Engineer: How does a binder cover exposed hydrophobic side chains while also suiting the charges around them? That is the problem at this site on a polymerase nucleotidyl transferase domain-containing protein from Methylobacterium.

The target is: MTKPASVAELVPATGEYPALKTLLKRIEAVYAPEDVLLFGSRAKGTAGPDSDWDLLVVLPDDADERLLDPLLGYETQRGSGIYADVLCSFKSEFLADLGVANSRTRDIAGHAVRVFSR

The starting minibinder, 89 residues long, is: MRRRFRRLRRFLRRRSMRSALERIREYLSRGRNREASEYLLYFVKQLLFEISRYIPGASREDQFEIIRRYFRENGIPPEITEAVIRRAR

Structure prediction before any mutation:
Amino acid sequence: MTKPASVAELVPATGEYPALKTLLKRIEAVYAPEDVLLFGSRAKGTAGPDSDWDLLVVLPDDADERLLDPLLGYETQRGSGIYADVLCSFKSEFLADLGVANSRTRDIAGHAVRVFSR
Amino acid sequence: MRRRFRRLRRFLRRRSMRSALERIREYLSRGRNREASEYLLYFVKQLLFEISRYIPGASREDQFEIIRRYFRENGIPPEITEAVIRRAR
Repeated sequence: MTKPASVAELVPATGEYPALKTLLKRIEAVYAPEDVLLFGSRAKGTAGPDSDWDLLVVLPDDADERLLDPLLGYETQRGSGIYADVLCSFKSEFLADLGVANSRTRDIAGHAVRVFSR
Repeated sequence: MRRRFRRLRRFLRRRSMRSALERIREYLSRGRNREASEYLLYFVKQLLFEISRYIPGASREDQFEIIRRYFRENGIPPEITEAVIRRAR
């Protein structure tokens, strides 16, 4: 299996979710991401009204390592109108995990929706 | 397996991770336990994600043991750790 060169090749589906509008603007300003992926129940269409939003912020590999601070994700989503798990990963690290059986990257790629792309 | 734990430990020693824990300890020292617990819960969710990347196939209980050890080594009281883990289940 050939590894994809980009997140768009791995996760071709795109989507717009009005509930994410405020949070995505904050994520763009804080993280300057290459892509943001929605995954989990909201992406699968199995969510209930109280389900969390699961987001993965894919950073360019030259991004500041301090952006991996988990408290930054919490502060970014707080007060955005929803409760979201804002996770963060460097692009090359995310893509490299495709070669690992049962990896989170394979699981996410199987259902994720790109909600922001640069 | 031992190589994967070494990579995980290197990740956990990053300044961003240590700085987050220092800020959480500061909240605890000022008696802001509710805020500290919310930050720790979020941190646990991030750690579960990261551990699954470095050690795919680890059981949830194995992941929590790694988190317990990490929090203990970084000065988080075990009773706070257990309360947060219960919420994360």

Analyst: Every structure and outcome here is computed, not measured in an assay. Substitutions are always in the binder, and each variant is compared with the best design so far.

Engineer: Is F49A expected to keep, gain or lose binding?

Analyst: It is likely to lose a great deal. F49, in helix 3, rests against target L56, L87 and R104. With alanine, no reliable binding pose emerges, which suggests that the large hydrophobic ring is an anchor.

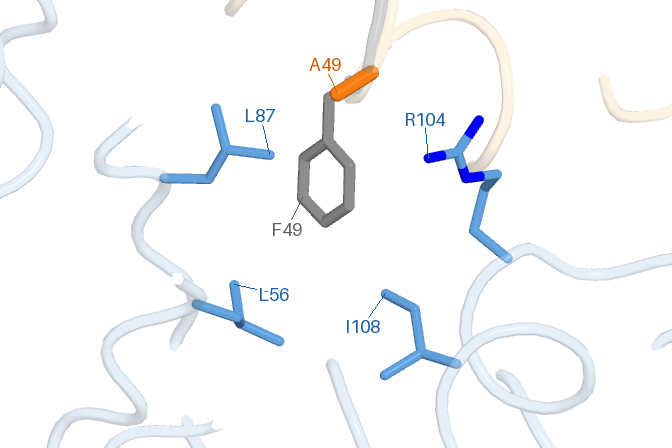
F49A is laid onto the earlier pose, with the old side chain gray, the new one orange, and target L56, L87, R104 and I108 blue. The close-ups each come from a single predicted structure, whose polar contacts are dashed; the description keeps to bonds found in a majority of the models.

Engineer: What would you expect from Y42I/F43M?

Analyst: Expect weaker binding. In helix 3, isoleucine keeps Y42's contacts with target Y74 and D85 but cannot make its hydrogen bonds to the backbone of target A84 and V86. Methionine, like F43, meets target P70. Either substitution could contribute.

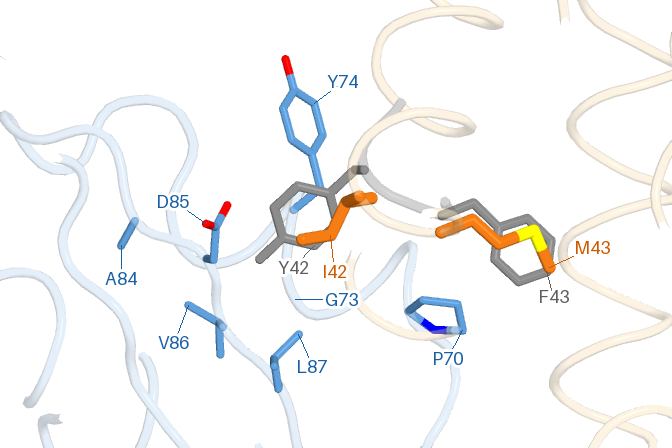
Y42I/F43M is shown with target P70, Y74, A84, D85 and V86.

Engineer: Would A20W/Y42I hurt binding?

Analyst: Yes, it's predicted to hurt badly, leaving no dependable pose. A20, in helix 2, lies against target P70 and L71, where tryptophan may not fit, though Y42 is lost too.

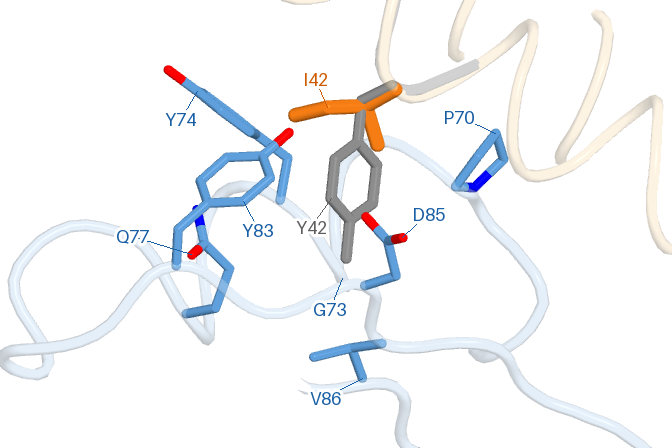
Y42I is laid onto the earlier pose near target P70, Y74 and D85.

Engineer: Does S16A keep, gain or lose binding?

Analyst: It is likely to gain. This helix 2 serine touches target D69, while alanine also meets target R66 and L68. Its nonpolar methyl and preference for helices may both help. Binder R7 also gains a salt bridge to target D97. S16A is carried forward.

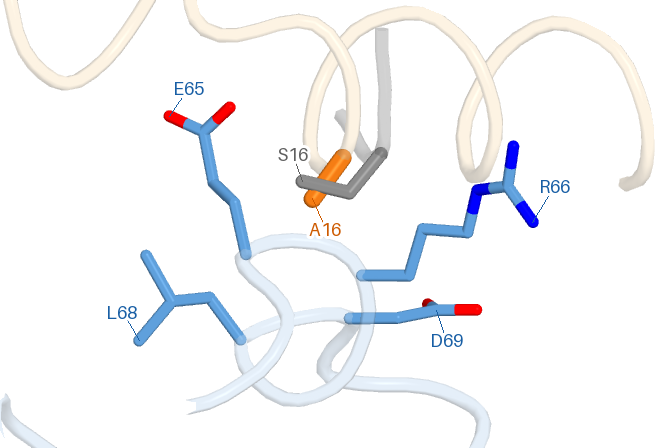
S16A is shown with target R66, L68 and D69.

Engineer: What should R23L/Y39K/K45R do?

Analyst: Expect it to bind less well. Leucine drops R23's salt bridge to target D69, and arginine loses K45's bridges to target D52 and D85. Lysine at 39 pairs with target E75 but approaches the positive target R78. Poorer charge pairing overall is a plausible cause.

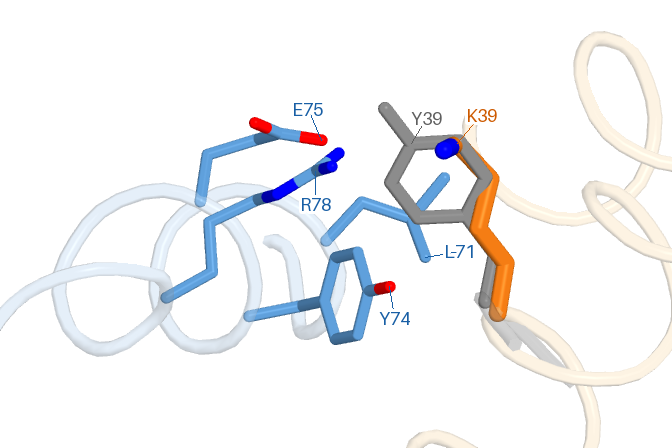
Y39K is shown with target L71, Y74, E75 and R78.

Engineer: Would R4V/R14Y/Y39W hurt?

Analyst: Yes, binding is predicted to weaken. Valine gives up helix 1's contact with target V100. In the loop, tyrosine trades R14's salt bridges to target E65 and E93 for a hydrogen bond to the latter, perhaps a poor exchange beside acidic residues. Tryptophan preserves most of Y39's contacts.

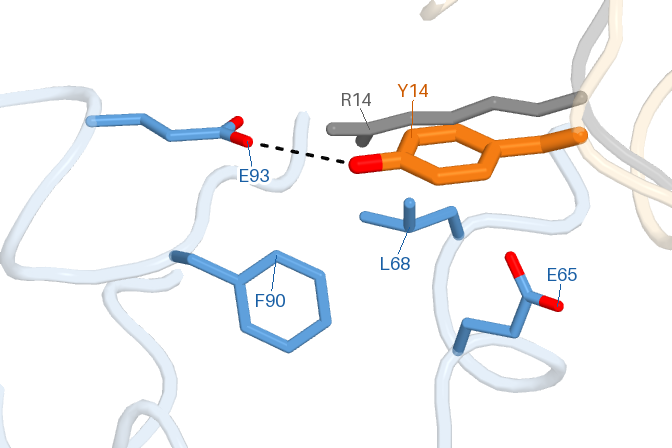
R14Y is shown with target E65, L68, F90 and E93.

Engineer: Is R14H/Y39F/E50Q likely to keep, gain or lose binding?

Analyst: Likely to keep it. Histidine loses R14's salt bridges but hydrogen-bonds to target E65. Phenylalanine stays against target L71 and Y74 without Y39's hydrogen bond to target E75, while glutamine bonds to the backbone of target C88. Gains and losses may cancel, and the variant is not kept.

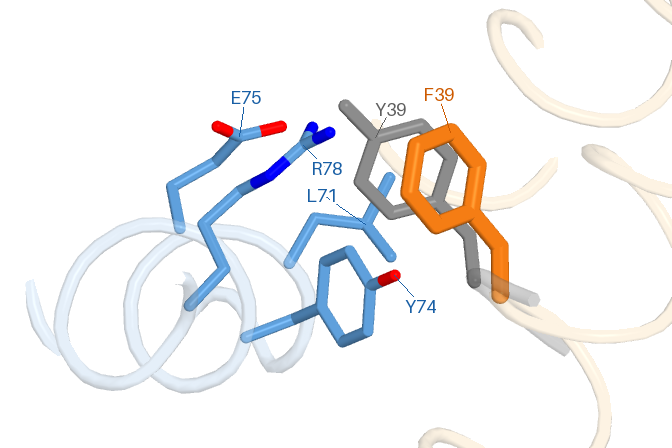
Y39F is shown with target L71, Y74 and E75.

Engineer: What would you expect with E38K?

Analyst: Expect roughly unchanged binding. Glutamate and lysine both only graze target Y74 from helix 3, so the charge reversal apparently has little to act on. E38 stays.

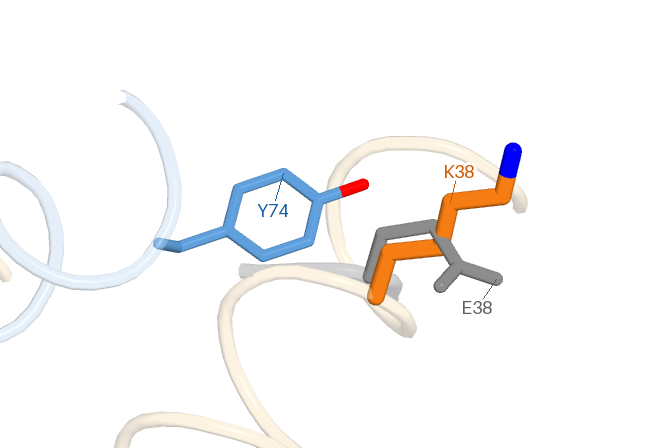
E38K is shown beside target Y74.

Engineer: Would L41I/F43R/E50V hurt?

Analyst: Yes, the predicted loss is large. Positions 41 and 50 lose faint contacts with target Y83 and C88. Arginine still meets target P70, but puts a charge where F43 offers a nonpolar ring. That may be costly, though the contacts alone don't explain so large a drop.

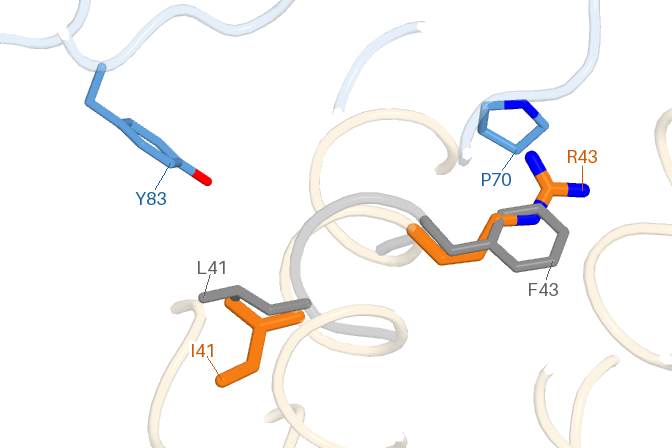
F43R and L41I are shown with target P70 and Y83.

Engineer: Which way is binding expected to go with I24F?

Analyst: It is likely to fall. I24 touches target L71 from helix 2, and phenylalanine does not hold that contact. Binder A20 also leaves that leucine, and Y39 loses target E75, suggesting that the ring disturbs neighbouring packing.

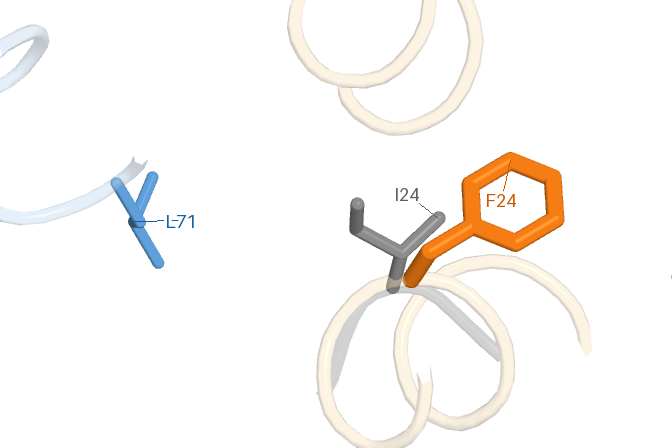
I24F is shown beside target L71.

Engineer: What would you expect from E38I/S52G/Q63E?

Analyst: Expect stronger binding. Isoleucine settles against target Y74, which E38 only brushes. Glycine forms a backbone-to-backbone hydrogen bond with target R104, perhaps by allowing a closer approach, and E63 in helix 4 forms a salt bridge with the same arginine. Binder L48 gains a backbone hydrogen bond there too. The credit can't be divided, and all three are carried forward.

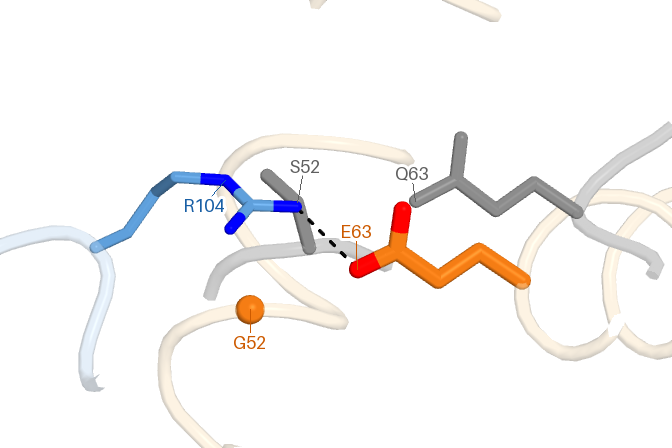
S52G and Q63E are shown with target R104.

Engineer: Would Y39G/Q46Y hurt?

Analyst: Yes, it's predicted to. Glycine removes the ring lying against target L71, Y74 and E75, and may loosen helix 3. Tyrosine at 46 adds a hydrogen bond to the backbone of target L68, but binder G52 loses its bond to target R104.

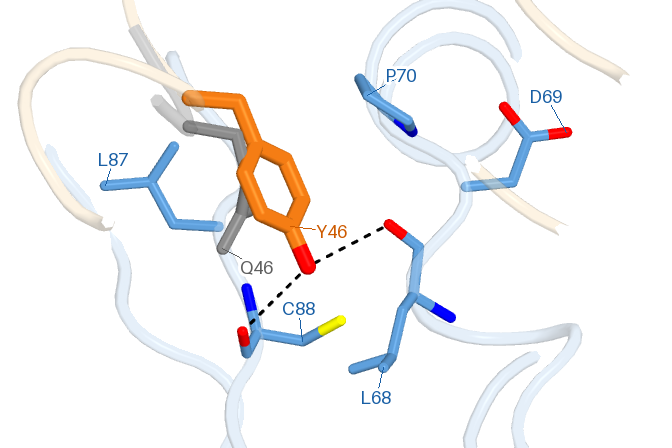
Q46Y is shown with target L68, P70, L87 and C88.

Engineer: Does F43L/G57D keep, gain or lose binding?

Analyst: It is likely to lose. Leucine still touches target P70, while aspartate in the loop loses G57's slight contact with target N102. Binder Y42 also parts from target Q77. A ring may suit the proline better, or the loop may need glycine's flexibility.

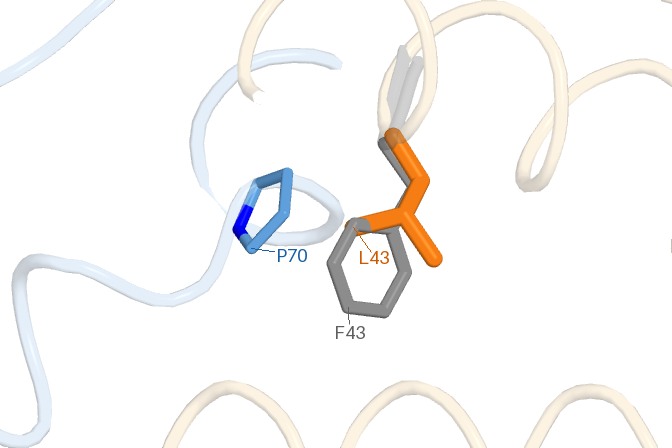
F43L is shown beside target P70.

Engineer: What should happen with A16L/E63R?

Analyst: Expect much weaker binding. E63's salt bridge to target R104 gives way to two neighbouring positive charges, which presumably repel. Leucine keeps A16's contacts with target L68 and D69, but binder R14 and M17 both lose target L68, so crowding may contribute.

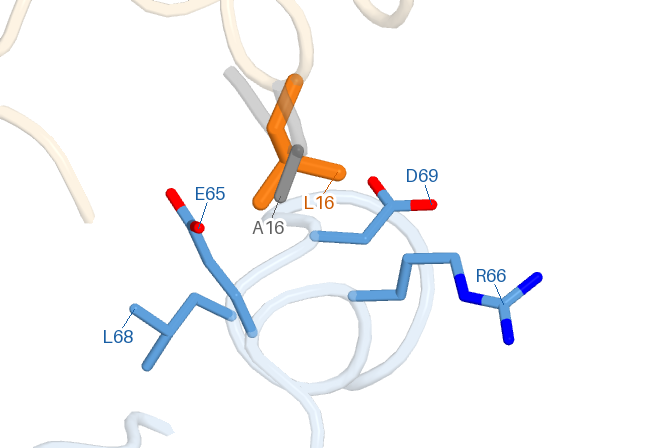
A16L is shown with target E65, R66, L68 and D69.

Engineer: Would R7Y/Y42M/K45R hurt?

Analyst: Yes, the prediction is weaker binding. Position 7 has no stable contact either way. Methionine keeps target Y74 but loses Y42's hydrogen bonds to target Q77 and the A84 backbone. Arginine at 45 adds a salt bridge to target D52, apparently without compensating.

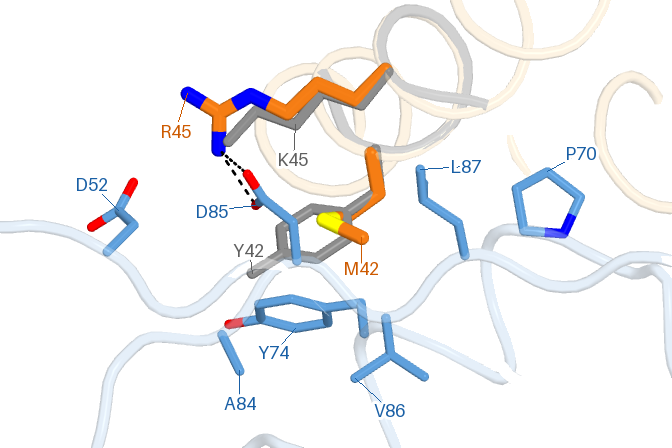
Y42M and K45R are shown with target D52, Y74, A84 and D85.

Engineer: Is R23Q expected to keep, gain or lose binding?

Analyst: Likely to keep it. Both side chains lean on target L71 from helix 2, so the charge seems dispensable in this design. The best design so far retains R23.

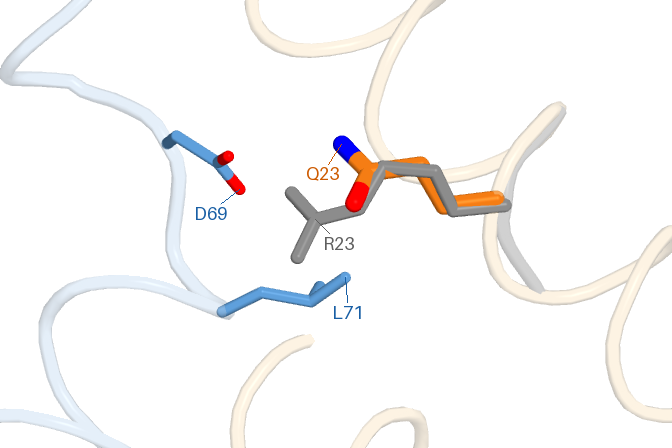
R23Q is shown with target D69 and L71.

Engineer: What would you expect from Y42I/E50L?

Analyst: Expect binding to weaken. Isoleucine touches target Y74 but lacks tyrosine's reach to target Q77 and A84. Leucine makes no lasting contact, and binder Q46 loses its hydrogen bond to the backbone of target C88. Y42 looks important, though it is not changed alone.

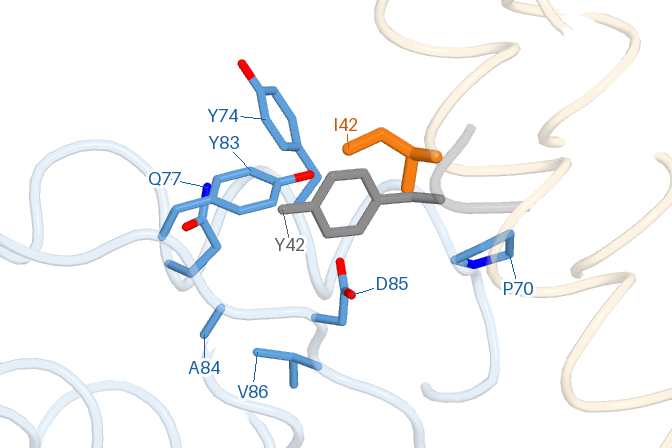
Y42I is shown with target Y74, Q77 and A84.

Engineer: Would R15P/M17F hurt?

Analyst: No, it's predicted to help. Proline removes a positive charge near target R66 and sits at the start of helix 2, where proline is often tolerated. Phenylalanine meets target L68 and P70 as M17 does, perhaps more snugly. Either could explain the gain, which comes despite Y42 losing its hydrogen bonds. Both are carried forward.

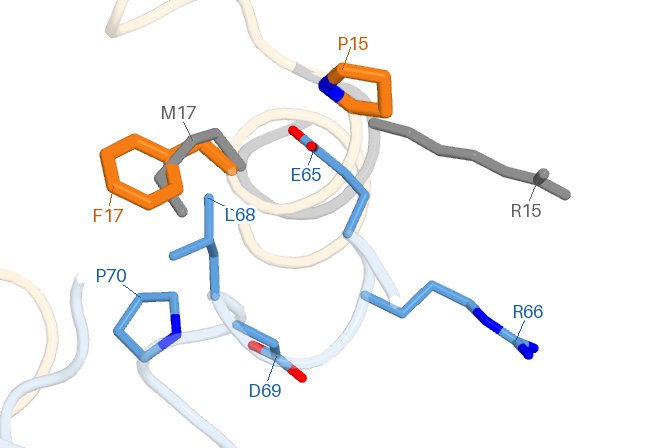
R15P/M17F is shown with target E65, R66, L68 and P70.

Engineer: Does Y42V/F43V keep, gain or lose binding?

Analyst: It is likely to lose. Valine at 42 touches target P70 and Y74 but no longer Q77, and valine at 43 only skims target P70 and L71. These short, branched side chains probably fill the space poorly, and they are less suited to a helix.

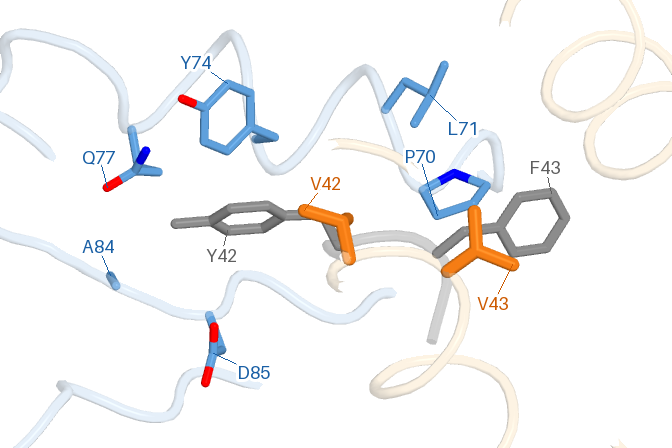
Y42V/F43V is shown with target P70, L71, Y74 and Q77.

Engineer: Which design is best overall?

Analyst: The one carrying R15P/S16A/M17F/E38I/S52G/Q63E, which has a confidently modelled interface and is predicted to bind far better than the start.

Its sequence is: MRRRFRRLRRFLRRPAFRSALERIREYLSRGRNREASIYLLYFVKQLLFEIGRYIPGASREDEFEIIRRYFRENGIPPEITEAVIRRAR

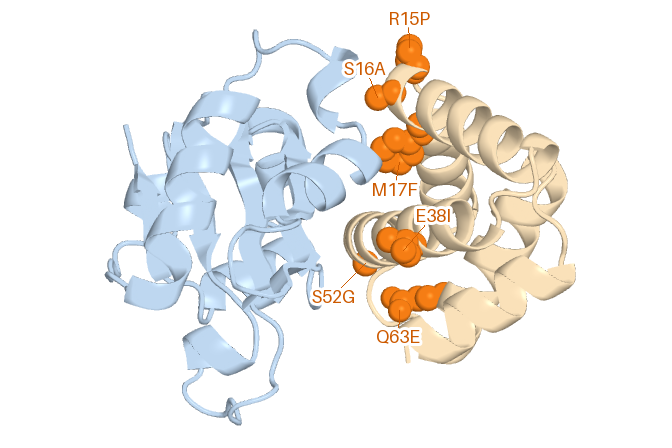
The final complex has the target in pale blue and the binder in pale orange, with side chains that differ from the start as orange spheres.

Engineer: So what does this target want from a binder?

Analyst: The predictions favor an aromatic face on helix 3. F49 is the clearest anchor, sitting among target L56, L87, F94, R104 and I108. Y39, Y42 and F43 cover the target's P70, L71 and Y74 patch, with nonpolar I38 alongside. Every variant replacing Y42 or F43 fares worse, though always with other substitutions present, and Y42's shape may matter more than its hydrogen bonds. On helix 2, the favored set is alanine at 16 and 20, phenylalanine at 17 and isoleucine at 24.

Around that core, the predictions favor matched charges: R14 by target E65 and E93, K45 by target D85, R53 by target D97, and E63 by target R104, whose backbone G52 also meets. They argue against shrinking the helix 3 rings, adding bulk at 16, 20 or 24, and placing positive charges beside target R66, R78 or R104.